Side-chain swaps in a minibinder against a post-transcriptional regulator from Erysipelotrichales

Target sequence: MYSINRLPKDIHFLIHSKAFEFGNEGIQKIDAQDIKDYLYNVTWKNKSELEYCDIIDDIMSLSFSVVFDYLKTKVIIEAKNKNISDFNDLIFK

Starting binder, an 88-residue minibinder: PSVDEYVQMFLNEPVIQELKAYVKELVDEKRNKSSDLTDEQIDDKIAQALAFYFAQIYFFFKREKINDYNERKEITDKLVAKFRALLQ

Predicted complex (target, then binder):
């Protein structure tokens, strides 16, 4: 039983191992922090504790395409929010 | 196979036997202070070994087609306990 707020060192190494696997599959880099972002914001959203088998499965079953699509969508949303903020400053002088 | 039979099947895999021997060597070196590595470096290697062990549990479930959640949970909990016993 693990608290997701205090992941142990072995789980961090498991995530890094997954990031290494993704690095071999694609042109775009996905690193361990990108995988953590996906896990915390999507997979483990609204969760506080997980069984060992759930943590292992959630990390090991990740697909490159799912994480890549998440990161691509996140970048698009951030760019839109920045552009809206810039226009608001100009428009509402 | 029963949960205990699956646990023994996993532990009997040659790669897991090699991992167990590797971890035992690290634990002994730390205990005897006979390593060129710091305690932290040894702990990192043990954590990496546990990460490898977790990955092998995942692949074991896929290979043996063990899909039942309660069965996977019980096998995993027993395998984690077996690994941690090596650290004693």

All structures and binding effects described here were computed, and none was measured.

Mutant 1. The binder received Ala51 to Tyr and Thr76 to Val. Ala51 had rested against the target's Phe13 and Leu14, and Thr76 against its Tyr52 and Cys53. With both swaps, engagement was predicted to be severely impaired. Val76 kept the old contacts, but Tyr51 left Phe13 and reached target Ser17, Lys18, Glu21 and Met60, while binder Asp44 lost its salt bridge to target Lys9. The large ring may have displaced helix 3, though neither swap was tested alone.

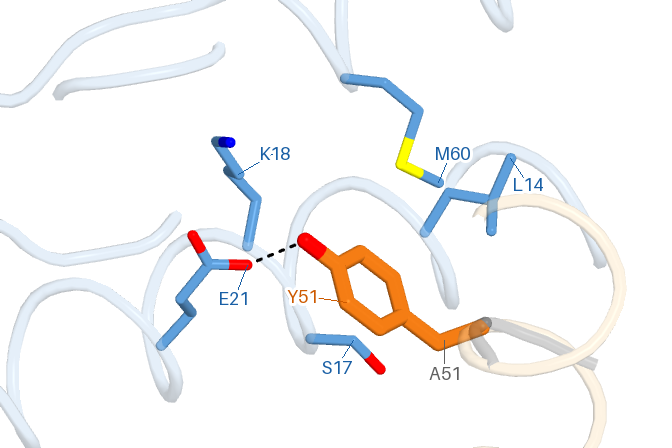
Ala51 to Tyr near target Leu14, Ser17, Lys18, Glu21 and Met60, with the old binder laid onto the new pose (old side chain gray, new orange, target residues blue). Dashes in these pictures mark polar contacts in a single prediction; only those that persist from model to model count as bonds in the text.

Mutant 2. The binder swaps were Gln48 to Ile and Val80 to Tyr, at positions touching target Phe13 and Tyr52, respectively. Their computed effect on binding was highly detrimental. No reliable bound arrangement emerged, so contacts could not show whether either swap, or both, caused the trouble.

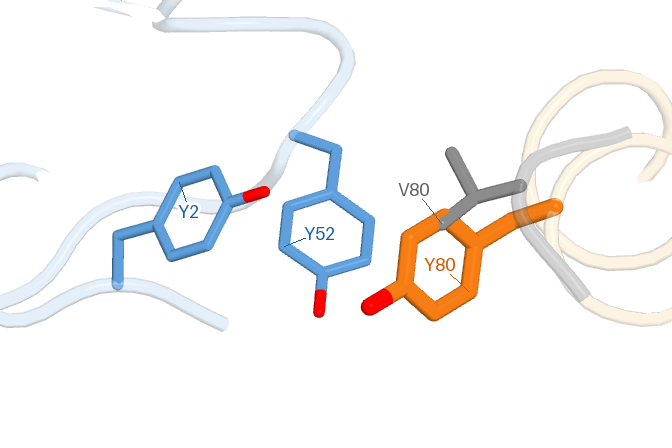
Val80 to Tyr, overlaid on the parent's pose beside target Tyr2 and Tyr52.

Mutant 3. This binder combined Ala47 to Pro with Val80 to Ala. Ala47 had nestled against target Lys9, Asp10 and Phe13, and Val80 against Tyr52. Computed for the pair: much weaker binding. The complex could not be placed with confidence. Proline may have disrupted helix 3, and alanine offered Tyr52 less surface, but their shares remained unknown.

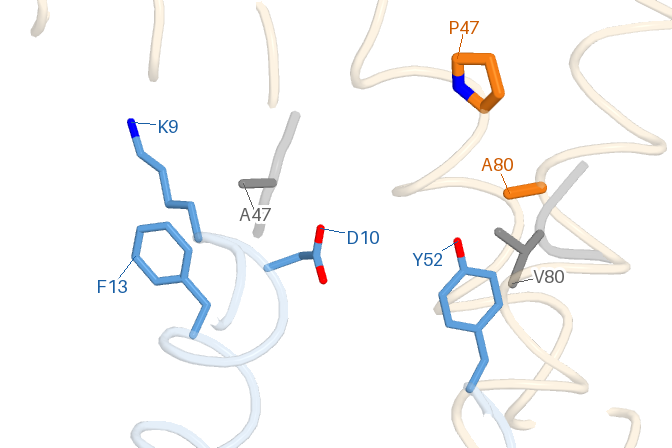
Ala47 to Pro and Val80 to Ala, overlaid on the parent's pose with target Lys9, Asp10, Phe13 and Tyr52.

Mutant 4. The binder took Ala51 to Val, against target Phe13 and Leu14, and Asp77 to Glu, near the like charge of target Glu51. Its engagement was expected to be greatly impaired. Both positions kept their neighbors, and binder Lys73 gained a salt bridge with Glu51, but binder Asp44 and Ala47 let go of target Lys9. Branched valine may have crowded the interface, although Glu77 could have contributed.

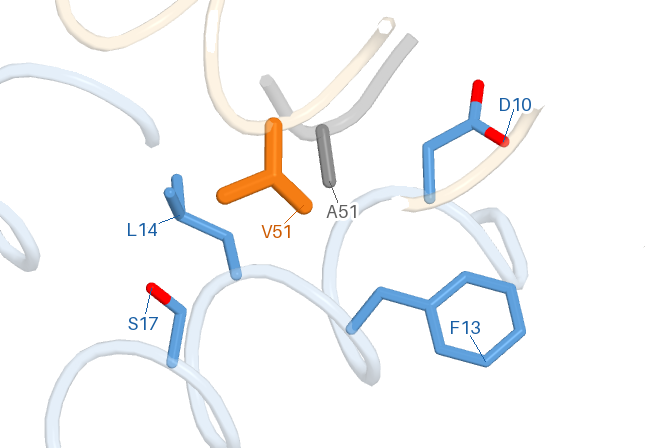
Ala51 to Val among target Asp10, Phe13, Leu14 and Ser17.

Mutant 5. Next came Asp44 to Leu and Thr76 to Asn in the binder. Asp44 had paired with target Lys9 and touched Phe13, while Thr76 had met Tyr52 and Cys53. The predicted effect was strongly unfavorable, and the binder's placement became uncertain. Leucine could not form the salt bridge, a plausible cost that could not be separated from any due to Asn76.

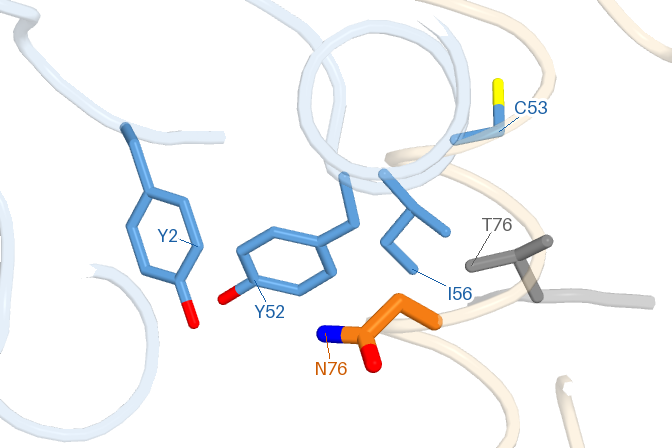
Thr76 to Asn, overlaid on the parent's pose near target Tyr2, Tyr52, Cys53 and Ile56.

Mutant 6. The only swap was Phe52 to Lys, at a binder position in helix 3 without lasting target contact. Computed for this swap: tighter binding. Lys52 also stayed clear of the target, so direct contacts did not explain the gain. This mutant replaced the starting binder as the parent sequence.

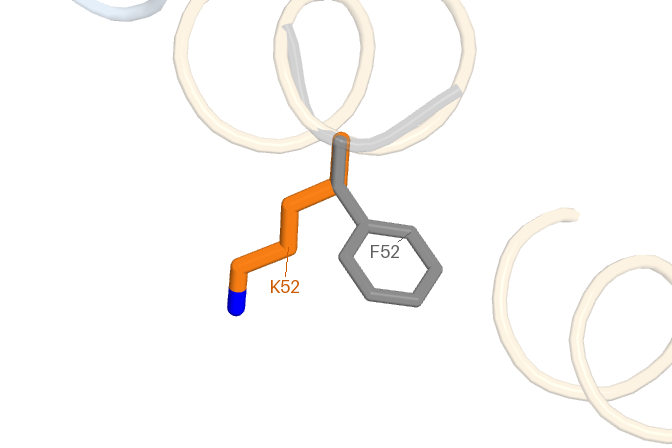
Phe52 to Lys, with no target residue near enough to draw.

Mutant 7. The binder carried Ala51 to Val alone, where alanine had touched target Phe13 and Leu14. Engagement was predicted to suffer badly. Val51 additionally reached Ser17, but binder Asp44 lost its bridge to target Lys9, and binder Ala47 parted from Lys9 and Asp10. Valine was thus harmful by itself in the model, probably because this close approach left little room beyond a methyl group.

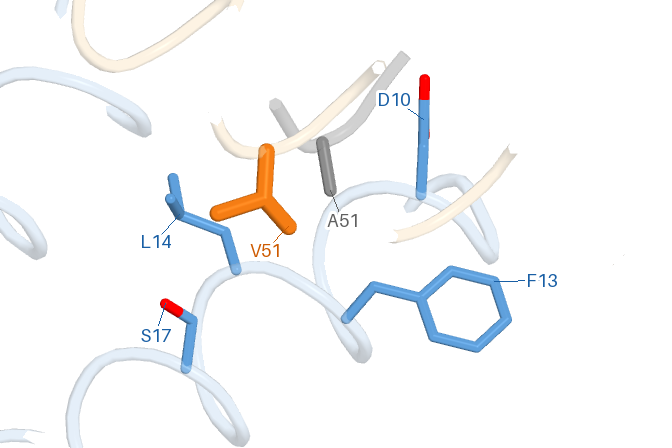
Ala51 to Val beside target Asp10, Phe13, Leu14 and Ser17.

Mutant 8. The binder swaps were Glu40 to Tyr and Arg72 to Trp. In the parent sequence, these residues formed salt bridges with target Lys9 and Asp57, respectively. The modelled effect on binding was very detrimental, with no dependable pose. Exchanging complementary charges for bulky rings probably suited these charged patches poorly, though neither swap could be singled out.

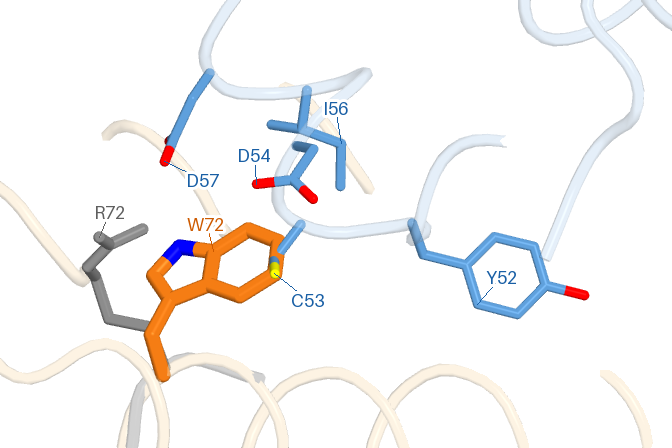
Arg72 to Trp, overlaid on the parent's pose near target Cys53, Asp54, Ile56 and Asp57.

Mutant 9. This binder had Ala47 to Ser, against target Lys9, Asp10 and Phe13, and Gln88 to Asn, at a terminal position with no regular target partner. Computed for these swaps: essentially unaltered binding. Ser47 retained alanine's contacts, presumably because it was nearly as small, and Asn88 remained uninvolved. The parent sequence was kept.

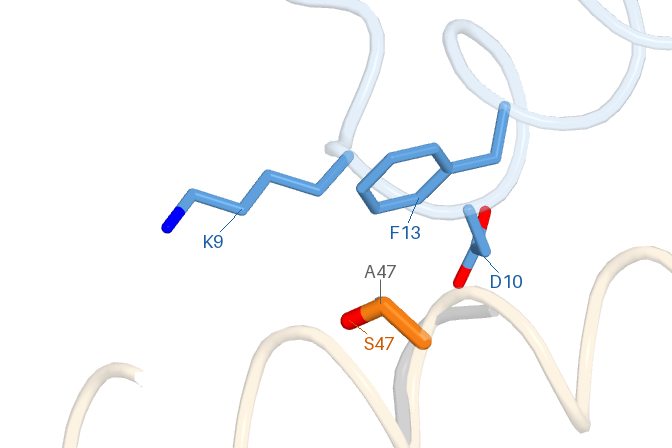
Ala47 to Ser with target Lys9, Asp10 and Phe13.

Mutant 10. The binder received Gln48 to Asn and Ala51 to Arg. Both old residues had touched target Phe13, and Ala51 also Leu14. Engagement was expected to be sharply impaired. The shorter Asn48 lost Phe13, while Arg51 added a hydrogen bond to target Ser17. The bridge from binder Asp44 to target Lys9 vanished again, consistent with crowding at position 51, although Asn48 may have shared the responsibility.

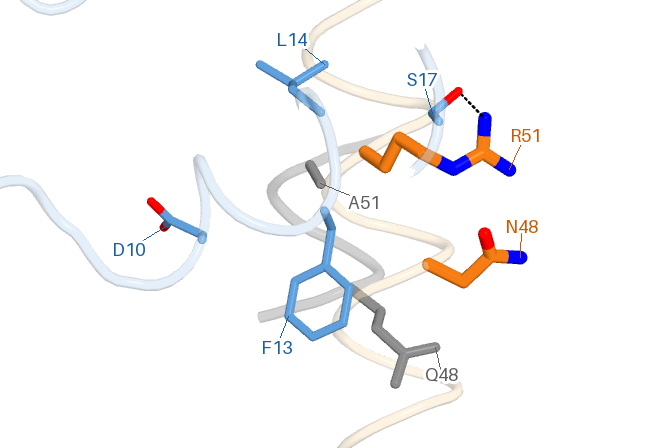
Ala51 to Arg and Gln48 to Asn near target Asp10, Phe13, Leu14 and Ser17.

Mutant 11. The swap was Arg84 to Lys in binder helix 4, where the parent's arginine hydrogen-bonded to target Tyr52. Its predicted effect was roughly neutral. Lysine made the same bond, suggesting that either long, positive side chain could serve. The swap was not carried forward.

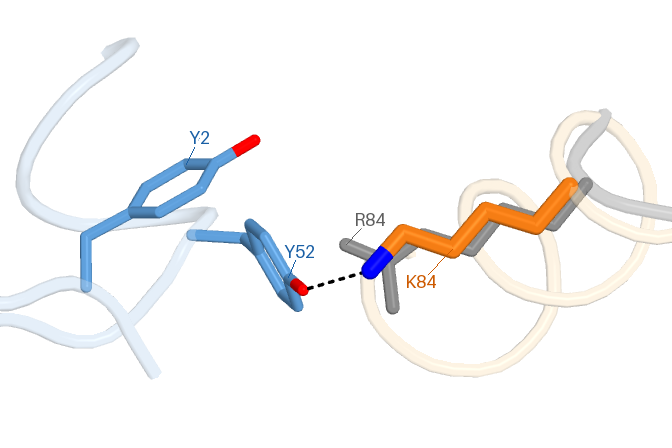
Arg84 to Lys beside target Tyr2 and Tyr52.

Mutant 12. The binder took Val80 to Ile, where valine had leaned on target Tyr52. Computed for this swap: about the same binding. Isoleucine preserved the contact, its extra carbon apparently fitting without adding anything useful. The parent sequence retained valine.

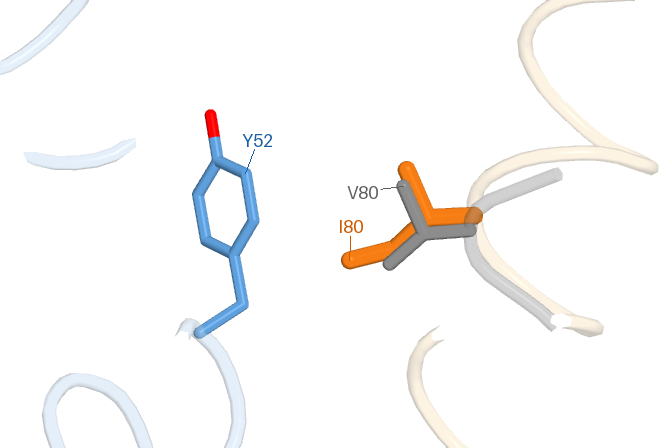
Val80 to Ile against target Tyr52.

Mutant 13. The swap was Tyr58 to Met in binder helix 3, where the ring had lain against target Met60 and Ser61. With methionine, engagement was predicted to be heavily impaired. Met58 touched target Asp57 instead, the binder shifted, and its Asp44 and Ala47 lost target Lys9. A flexible chain probably could not replace the broad, rigid ring that had helped seat the helix.

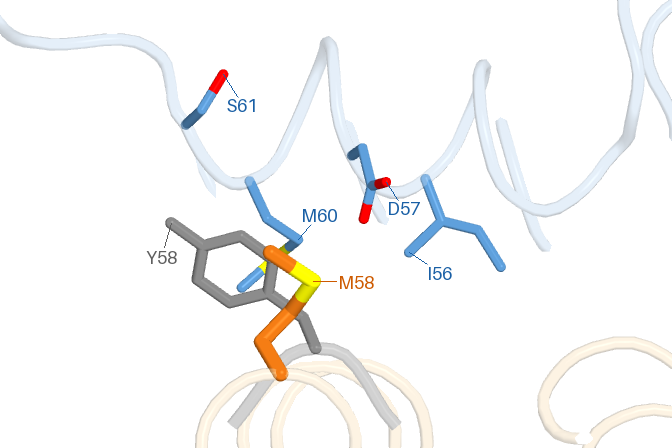
Tyr58 to Met near target Ile56, Asp57, Met60 and Ser61.

Mutant 14. The binder carried Thr76 to Gln, at the helix 4 position facing target Tyr52 and Cys53. The computed effect was strongly detrimental. Gln76 held only Cys53, binder Arg84 lost its hydrogen bond to Tyr52, and binder Phe54 traded target Ile11 for Tyr52. The longer polar chain may have fitted poorly where compact threonine had sat, disturbing its neighbors.

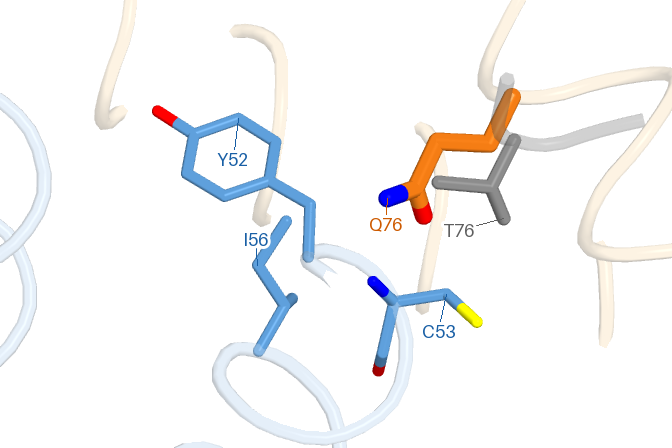
Thr76 to Gln with target Tyr52, Cys53 and Ile56.

Mutant 15. The binder swaps were Ala47 to Tyr, facing target Lys9, Asp10 and Phe13, and Lys73 to Tyr, facing target Glu51 and Cys53. Computed for the pair: far weaker binding. Both tyrosines kept those partners, so the contacts explained little. Bulk at position 47 and the loss of positive charge beside Glu51 were both possible causes.

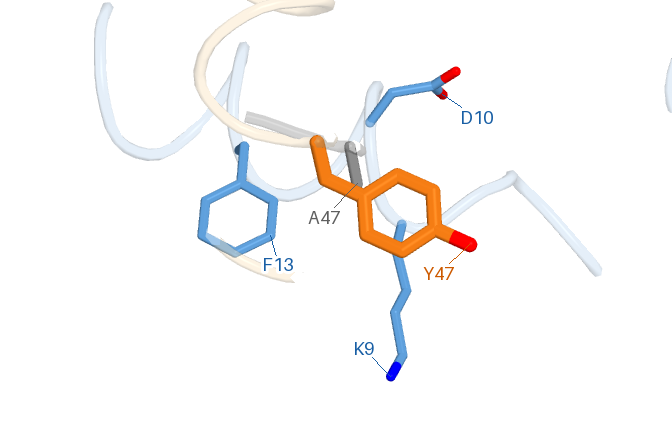
Ala47 to Tyr among target Lys9, Asp10 and Phe13.

Mutant 16. The swap was Phe59 to Leu, where the binder's ring had touched target Met60. With leucine, engagement was expected to be largely preserved. Leu59 no longer held Met60 consistently, which suggested that this contact contributed little. The parent sequence stayed unchanged.

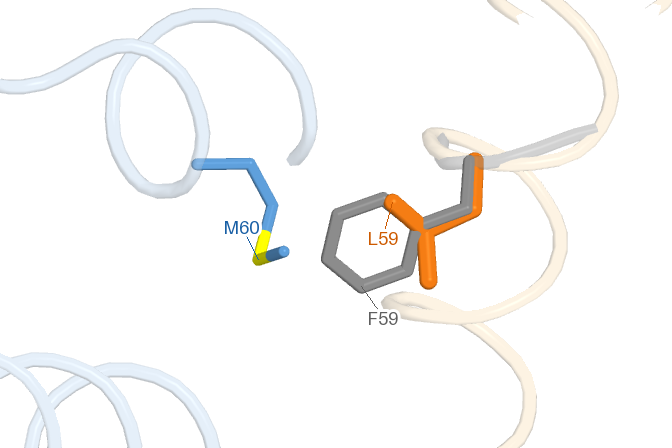
Phe59 to Leu near target Met60.

Mutant 17. The binder combined Tyr58 to Phe with Arg72 to Lys. Tyr58 had covered target Met60 and Ser61, and Arg72 had paired with target Asp57. The predicted effect was close to neutral. Phe58 kept its partners and also touched Asp57, while Lys72 maintained the salt bridge. Given the methionine result, the ring at position 58 seemed to matter more than its hydroxyl. Neither swap was retained.

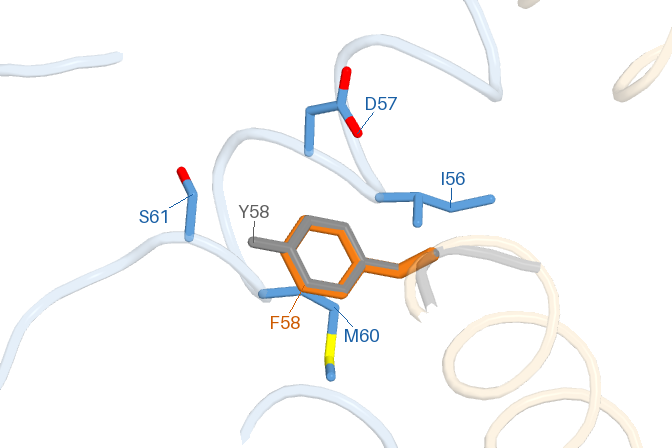
Tyr58 to Phe beside target Ile56, Asp57, Met60 and Ser61.

Mutant 18. The swaps were Phe54 to Asp and Phe61 to Arg, both in binder helix 3. Phe54 had contacted target Asp10, Ile11 and Ile56, whereas Phe61 had no stable target partner. Computed for the pair: tighter binding. Asp54 hydrogen-bonded to target Tyr52 and still touched Ile56, despite lying near the like charge of Asp10. Arg61 formed a salt bridge with target Asp57. These polar links may have outweighed the repulsion and the loss of contacts from binder Thr76 and Arg84 to Tyr52, but neither swap could be credited alone. Both were kept.

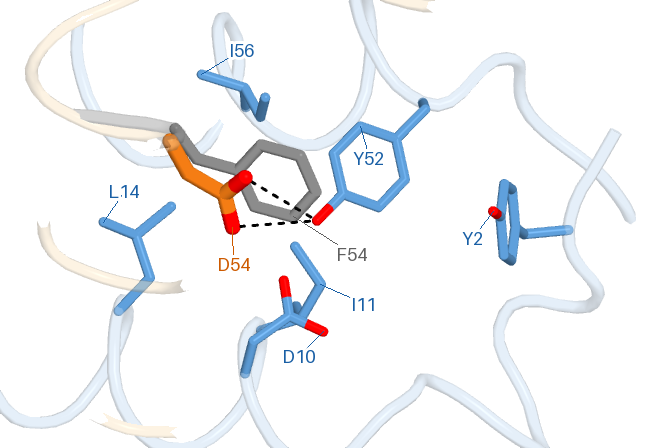
Phe54 to Asp among target Tyr2, Asp10, Ile11, Leu14, Tyr52 and Ile56.

Mutant 18 was the best design overall, carrying Phe52 to Lys, Phe54 to Asp and Phe61 to Arg. It had a confidently modelled interface and was predicted to bind far better than the starting binder.

Final sequence: PSVDEYVQMFLNEPVIQELKAYVKELVDEKRNKSSDLTDEQIDDKIAQALAKYDAQIYFFRKREKINDYNERKEITDKLVAKFRALLQ

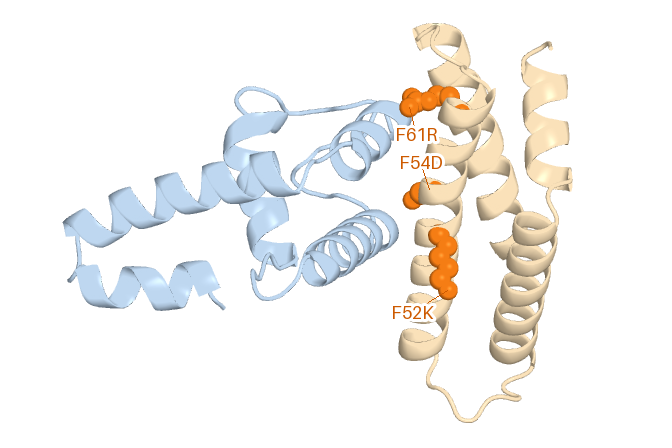
The whole final complex, with the target pale blue, the binder pale orange and side chains that differ from the start as orange spheres.

For this target, the predictions favored small side chains where binder helix 3 crossed target Lys9, Asp10, Phe13 and Leu14: alanine at 51, and alanine or serine at 47. They favored an aromatic ring at binder position 58 against target Met60, while the ring at 59 was dispensable. On helix 4, they favored threonine at 76 against target Cys53, and valine or isoleucine at 80 against target Tyr52.

Around this packing, the preferred designs matched the target's charges. Binder Asp44 paired with target Lys9, a bridge missing from several mutants predicted to bind poorly. Arginine or lysine at binder position 72, and arginine at 61, faced the acidic patch around target Asp57. Arg61 was favored together with binder Asp54, which hydrogen-bonded to target Tyr52, and lysine was favored at 52 for reasons the contacts did not reveal.

The clearest things to avoid, according to the predictions, were enlarging binder Ala51, replacing the ring at 58 with methionine, and lengthening Thr76 to glutamine. Paired swaps also cast doubt on proline or tyrosine at 47 and on removing the binder's complementary charges. New contacts alone were no sign of progress, since several mutants gained them while their predicted binding fell.